Designing a minibinder for GrpE

The target is the nucleotide exchange factor GrpE from the Parcubacteria group: MSEQFKGEKGPASENLEDQKHRELQEAMDEEDRIMREIDNVLASTQDKAEAEKIVLEKLAPLMDEAMKKSSEALRVWLDTMREASERERKELNDMEKDLGKE

The starting binder is: NPGLSPGESKIEMFRNNIAAKKSIIAQAKQAADEVDAIPASGEMIGDKIKAAEAAEKTLTDLEKENDALP

Structure prediction before any mutation:
């Protein structure tokens, strides 16, 4: 039932972790699109040196930019994951103390 | 790969970077999904944090590799 998430997407953190994961996947998708363009140039150009020149002059700068964005998005997602998890772990530990458990 | 031109080296670095990021994303996502699937234990939450930390280390190593190419 996908509808049960409409008012609250995912966990109690309001899906910030999921939002950052989605943004990361969008950045990775852009890398994939550029890599496909690189592969197309390599496959359609018989002169290897010419193909590499086209890639390095036209596609590599786009890939460099896309990789910086995906790396930033990945770091943000992992930071979000860690911070939320550390709060959850602290809350669980506090509950165990209140219950007298180790 | 012996004999790689600068262009081939750059393209190979792109492929390896993408593949490595996809691998650590999948591993971290799996750890996160496991926490979400059942009431979380401290051990499972700890495993999720460790997965995020491992992924961050791999990303840093990838960034250093990119900086080493001309």
């Amino acid at each position: 039932m996908s509808e049960q998430f409409k008012g609250e997407k995912g966990p109690a953190s309001e899906n910030l972790e999921d939002q950052k994961h989605r943004e990361l996947q969008e950045a990775m998708d852009e890398e994939d699109r550029i890599m496909r363009e690189i592969d197309n140039v390599l496959a359609s150009t018989q002169d290897k040196a010419e193909a590499e020149k086209i890639v390095l002059e036209k596609l590599a700068p786009l890939m460099d930019e896309a990789m910086k964005k995906s790396s930033e998005a990945l770091r943000v997602w992992l930071d979000t994951m860690r911070e939320a998890s550390e709060r959850e772990r602290k809350e669980l530990n506090d509950m165990e103390k209140d219950l007298g458990k180790e | 790969n012996p004999g790689l031109s600068p262009g081939e080296s750059k393209i190979e670095m792109f492929r390896n970077n993408i593949a490595a990021k996809k691998s650590i994303i999948a591993q971290a996502k799996q750890a996160a999904d496991e926490v979400d699937a059942i009431p979380a234990s401290g051990e499972m939450i700890g495993d999720k944090i460790k997965a995020a930390e491992a992924a961050e280390k791999t990303l840093t190593d990838l960034e250093k590799e990119n900086d080493a190419l001309p």

All structures and outcomes here are computed predictions, not laboratory measurements.

Problem. How does the mutation P6→R, in the binder's first helix, compare with the starting design, our first incumbent?

Solution. Predicted affinity is about the same. P6 has no lasting contact with the target, whereas arginine reaches target L56. That added contact seems to count for little, and the incumbent stays.

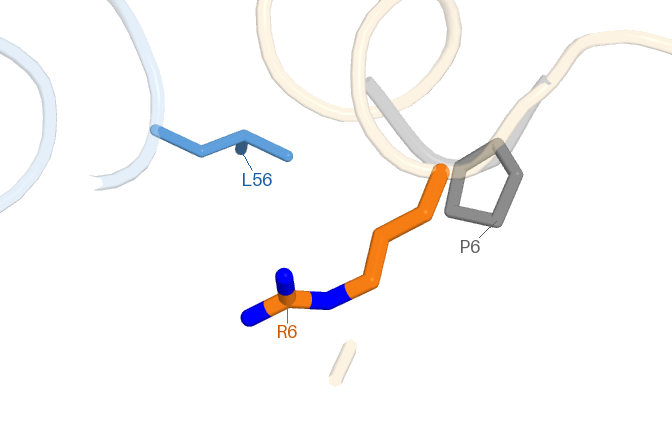
P6→R beside target L56, with the old side chain gray, the new one orange and target residues blue. Dashes in these pictures mark polar contacts in a single prediction; some don't hold up in repeat predictions, and the text doesn't count them.

Problem. What does K22→N do in the first helix?

Solution. The ranking holds steady. Lysine lies against target M28 and forms a salt bridge with D32, while the shorter, neutral asparagine only grazes M28. The bridge appears dispensable, but K22 is retained.

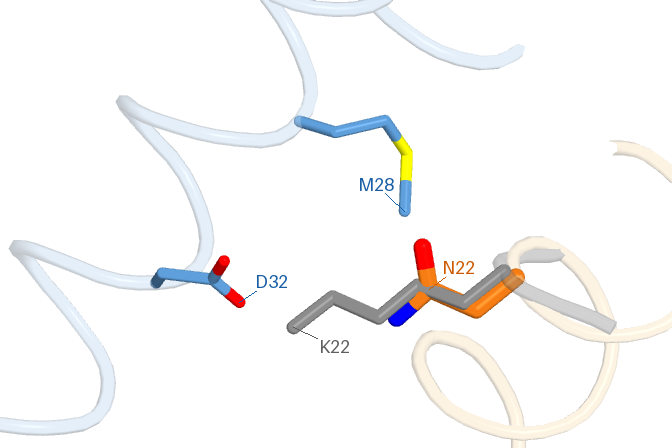
K22→N with target M28 and D32.

Problem. Does R15→K, in the same helix, alter predicted binding?

Solution. Not appreciably, so R15 remains. Lysine preserves the contact with target M35 but loses the salt bridge to D39, suggesting that this particular pairing is not essential.

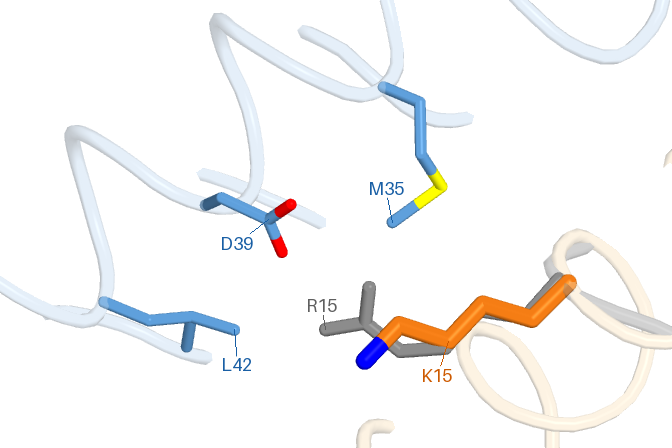
R15→K with target M35, D39 and L42.

Problem. How does a variant combining N17→F in the first helix with G42→V in a loop fare?

Solution. It ranks level with the incumbent and is set aside. Phenylalanine meets target M67 as asparagine did, though binder M13 loses that contact. Valine rests on target R89 and L92, which glycine only brushed. The extra nonpolar surface brings no net predicted benefit.

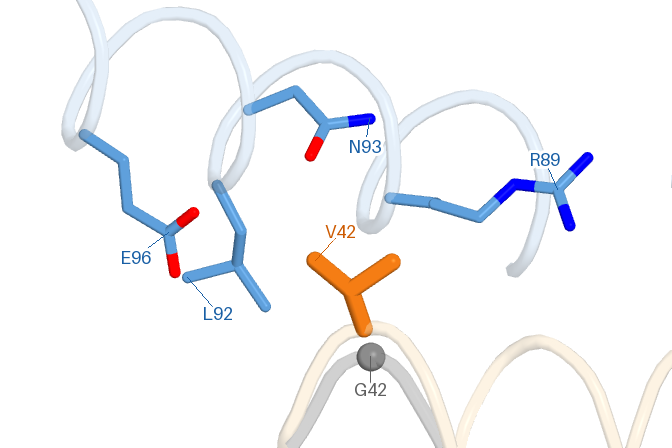
G42→V with target R89, L92, N93 and E96.

Problem. What follows from I45→R and K48→R in the second helix?

Solution. The variant comes out ahead in the prediction and becomes the incumbent. I45 touched target S85, E88 and R89; arginine gives up S85 but adds a salt bridge with E88. R48 keeps lysine's bridge to target E17 and trades contact with M81 for a hydrogen bond to S85. Arginine's reach and multiple hydrogen-bond donors plausibly suit this polar patch, although neither mutation can be credited alone.

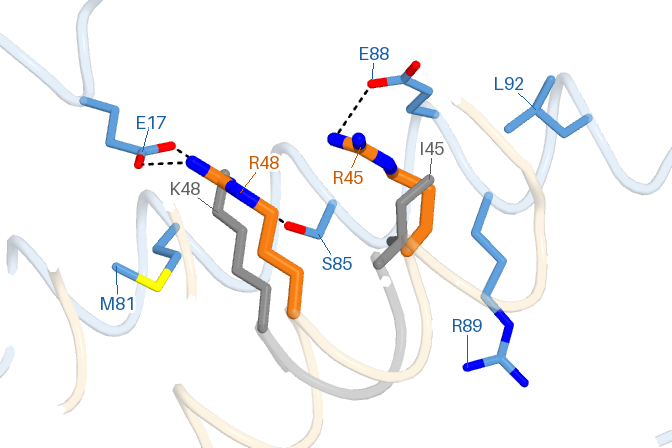
I45→R and K48→R with target E17, M81, S85, E88, R89 and L92.

Problem. What happens with N16→S in the first helix and T60→S in the second?

Solution. Predicted binding is essentially unchanged, and neither is adopted. Position 16 makes no sustained target contact with either side chain, and position 60 only skims target R75 before and after.

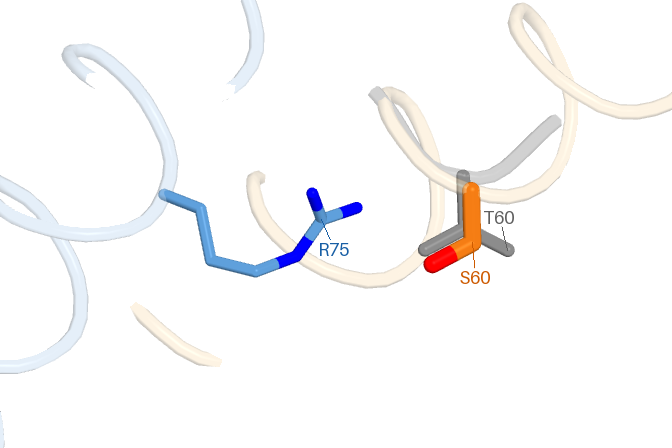
T60→S with target R75.

Problem. What about T60→S alone?

Solution. This variant also ties with the incumbent, which stands. Serine, like threonine, scarcely reaches target R75, so the missing methyl group probably contributed little.

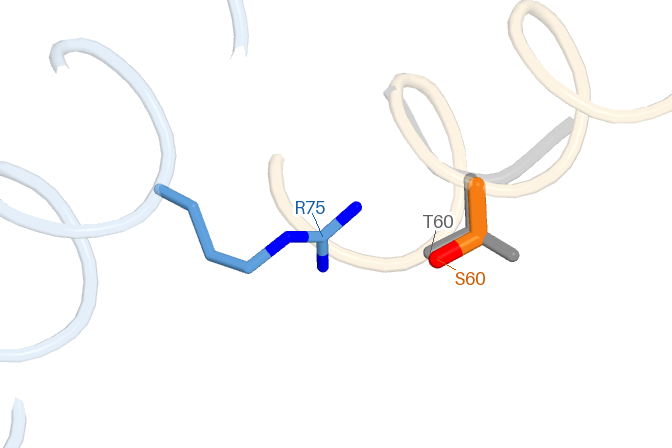
T60→S as a single mutation, with target R75.

Problem. How does K29→L, in the first helix, affect the design?

Solution. It is predicted to diminish binding and is dropped. Leucine keeps lysine's contact with target W77 and adds H21, so the local contacts do not explain the decline. Elsewhere, losses accompany some gains: binder I18, I25 and A32 part from target M63, L74 and M81, respectively. A subtle disturbance along the helix is one possible cause.

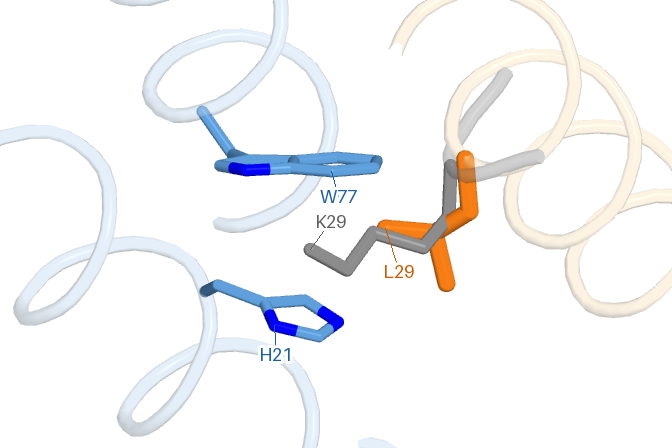
K29→L with target H21 and W77.

Problem. Where does a variant with R45→K and I49→G, both in the second helix, rank?

Solution. It ranks worse, leaving the incumbent in place. Lysine loses arginine's salt bridge and hardly reaches target E88. Glycine gives up most of isoleucine's packing along target R82, S85, E86 and R89, and binder R48 loses its hydrogen bond to S85. Glycine also tends to destabilize helices. Either mutation could be responsible.

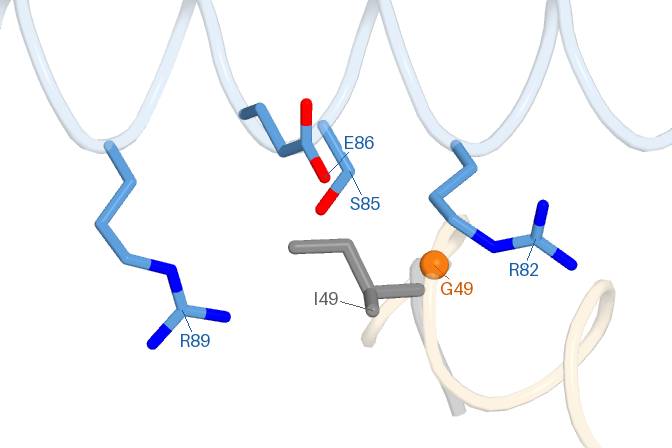
I49→G with target R82, S85, E86 and R89.

Problem. What is the effect of G7→A in the first helix?

Solution. The prediction hardly moves, and G7 stays. Alanine settles against target E52 and L56, which glycine merely approached. Meanwhile binder K10 exchanges target L56 for A60 and binder I11 leaves target L42, so gains and losses may cancel.

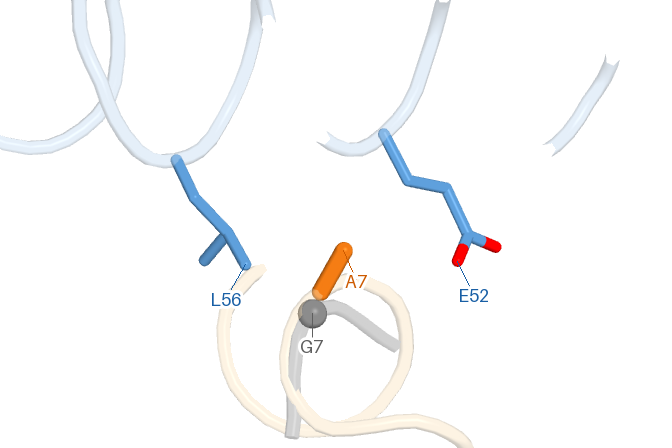
G7→A with target E52 and L56.

Problem. How does F14→M, further along that helix, compare?

Solution. It ranks alongside the incumbent without replacing it. Phenylalanine sits among target I38, A60, M63 and M67, and methionine retains all but A60. This nonpolar patch appears to accept a flexible hydrophobic chain as readily as a ring.

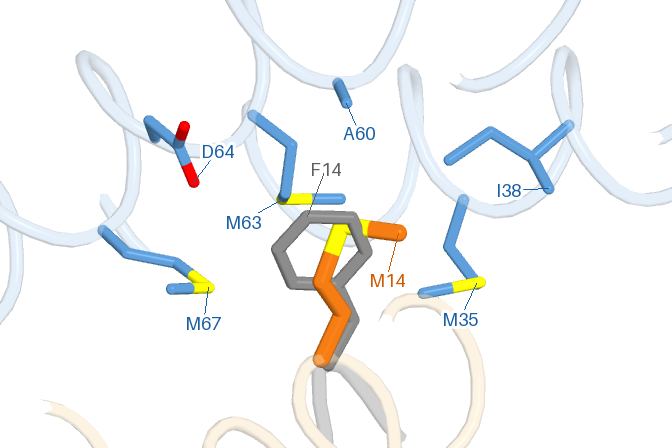
F14→M with target M35, I38, A60, M63, D64 and M67.

Problem. One turn later, what does I18→M do?

Solution. Predicted affinity is similar, so I18 is kept. Methionine maintains isoleucine's contacts with target E31, M35 and M63 and extends to D32. Touching an acidic residue with a nonpolar chain presumably adds little.

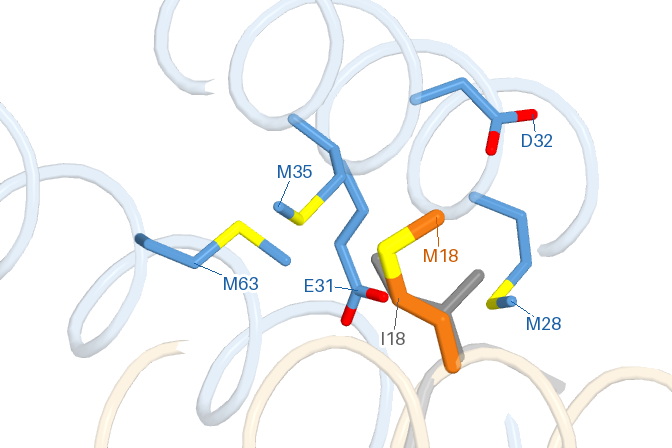
I18→M with target M28, E31, D32, M35 and M63.

Problem. How do K22→R and I25→L perform together in the first helix?

Solution. They leave the ranking much as it was and are not carried forward. Arginine keeps lysine's contacts with target M28 and D32, adding a salt bridge to E31 and a hydrogen bond to the M28 backbone. Leucine holds target L24, M28 and W77 but loses L74. The mutations may offset each other, or both may matter little.

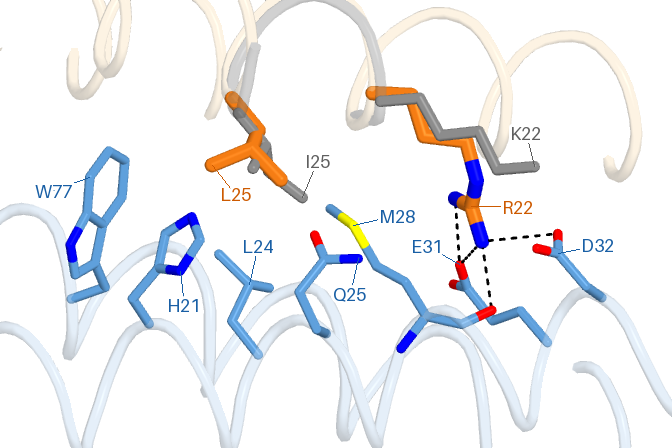
K22→R and I25→L with target H21, L24, Q25, M28, E31, D32 and W77.

Problem. What results from pairing R15→L with K29→L in that helix?

Solution. Predicted affinity is far lower, and the variant is discarded. L15 keeps target M35 but cannot bridge to D39, while L29 still touches target W77. The binder repositions, with its S5 losing a hydrogen bond to target E52 and its E8 a salt bridge to target K48. K29→L alone already ranked worse, and R15→K lost the D39 bridge harmlessly. Removing the charge at 15 may therefore compound the damage, but R15→L is not tested alone.

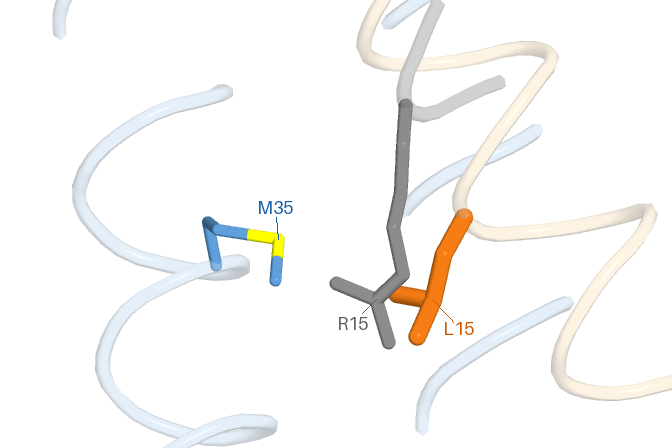
R15→L with target M35, the old binder overlaid on the new pose.

Problem. How does the first helix respond to K10→M and A28→V?

Solution. The variant comes out behind in the prediction, so the incumbent continues. Methionine keeps target L56 and gains A60 but forfeits lysine's salt bridge with D64. Valine extends alanine's contact with target W77 to L78 and M81, while binder I25 loses target L74. The missing bridge or crowding by the branched valine could be the cause; this variant cannot separate them.

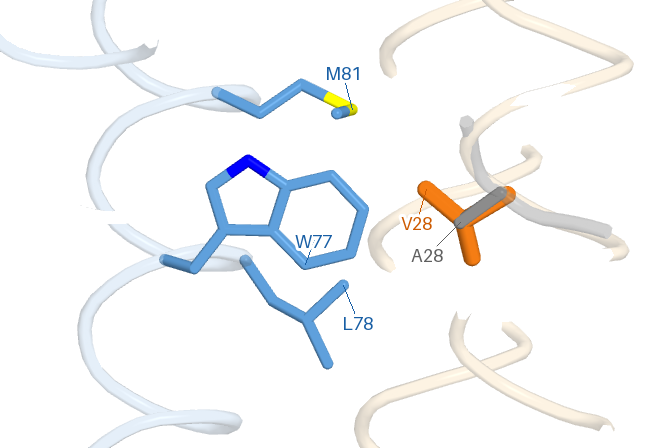
A28→V with target W77, L78 and M81.

Problem. What does L59→Y do in the second helix?

Solution. It is predicted to boost binding greatly, and this variant takes over as incumbent. Leucine lay against target L74 and R75, whereas tyrosine meets M81 and R82 as the binder adopts a different placement. Binder R45 now reaches target L92 and M95, R48 takes over the salt bridge to target E88, and K29 hydrogen-bonds to target H21. An aromatic ring suits both methionine and arginine neighbors, but the benefit may come largely from the second helix resettling along the target.

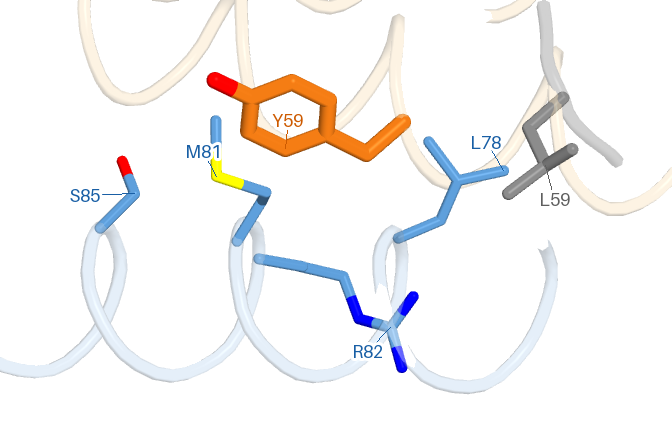
L59→Y with target L78, M81, R82 and S85, the old binder overlaid on the new pose.

Problem. What comes of I24→T in the first helix?

Solution. No real difference is predicted, and I24 stays. Threonine touches target L74 just as isoleucine does, although binder L62 loses target L78. A smaller, more polar side chain seems tolerable here.

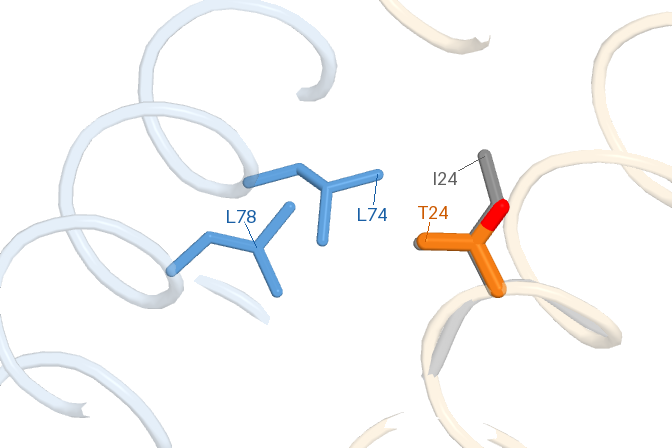
I24→T with target L74 and L78.

The best design carries I45→R, K48→R and L59→Y and ranks far better than the start, with a confidently predicted interface. Its sequence is: NPGLSPGESKIEMFRNNIAAKKSIIAQAKQAADEVDAIPASGEMRGDRIKAAEAAEKTYTDLEKENDALP

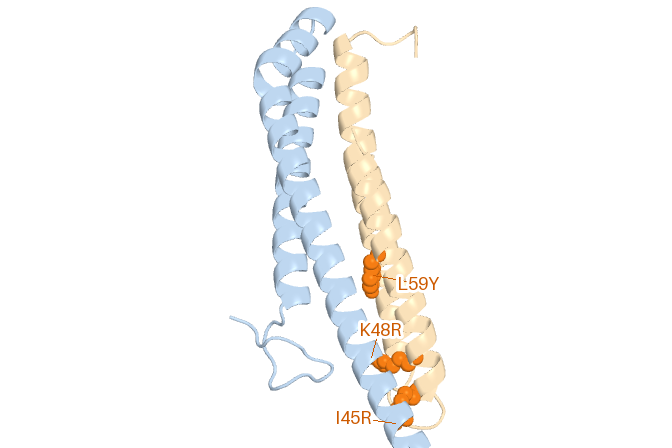
The final complex, with the target pale blue, the binder pale orange and side chains that differ from the start as orange spheres.

For this target, the predictions favor a first helix with hydrophobic side chains at 11, 14, 18 and 25, covering target L24, M28, M35, I38, L42, V55, M63, M67 and W77. Methionine is tolerated at 14 or 18. Binder K10, R15, K21 and K22 pair with target D64, D39, E31 and D32, respectively, though the bridges from 15 and 22 each appear expendable. Lysine is preferred to leucine at 29, beside target H21 and W77.

On the second helix, the predictions favor tyrosine at 59 against target M81 and R82, the clearest gain from a single mutation. They also favor the arginine pair at 45 and 48, near target E88, L92 and M95. In the final model, binder I49 lies along target R89, L92 and N93, while binder E56 and E63 form salt bridges with target R89 and R82.

The predictions argue against K29→L, especially with R15→L, against R45→K with I49→G, and against K10→M with A28→V. Extra contacts around binder positions 6, 7 and 42 bring no clear predicted gain.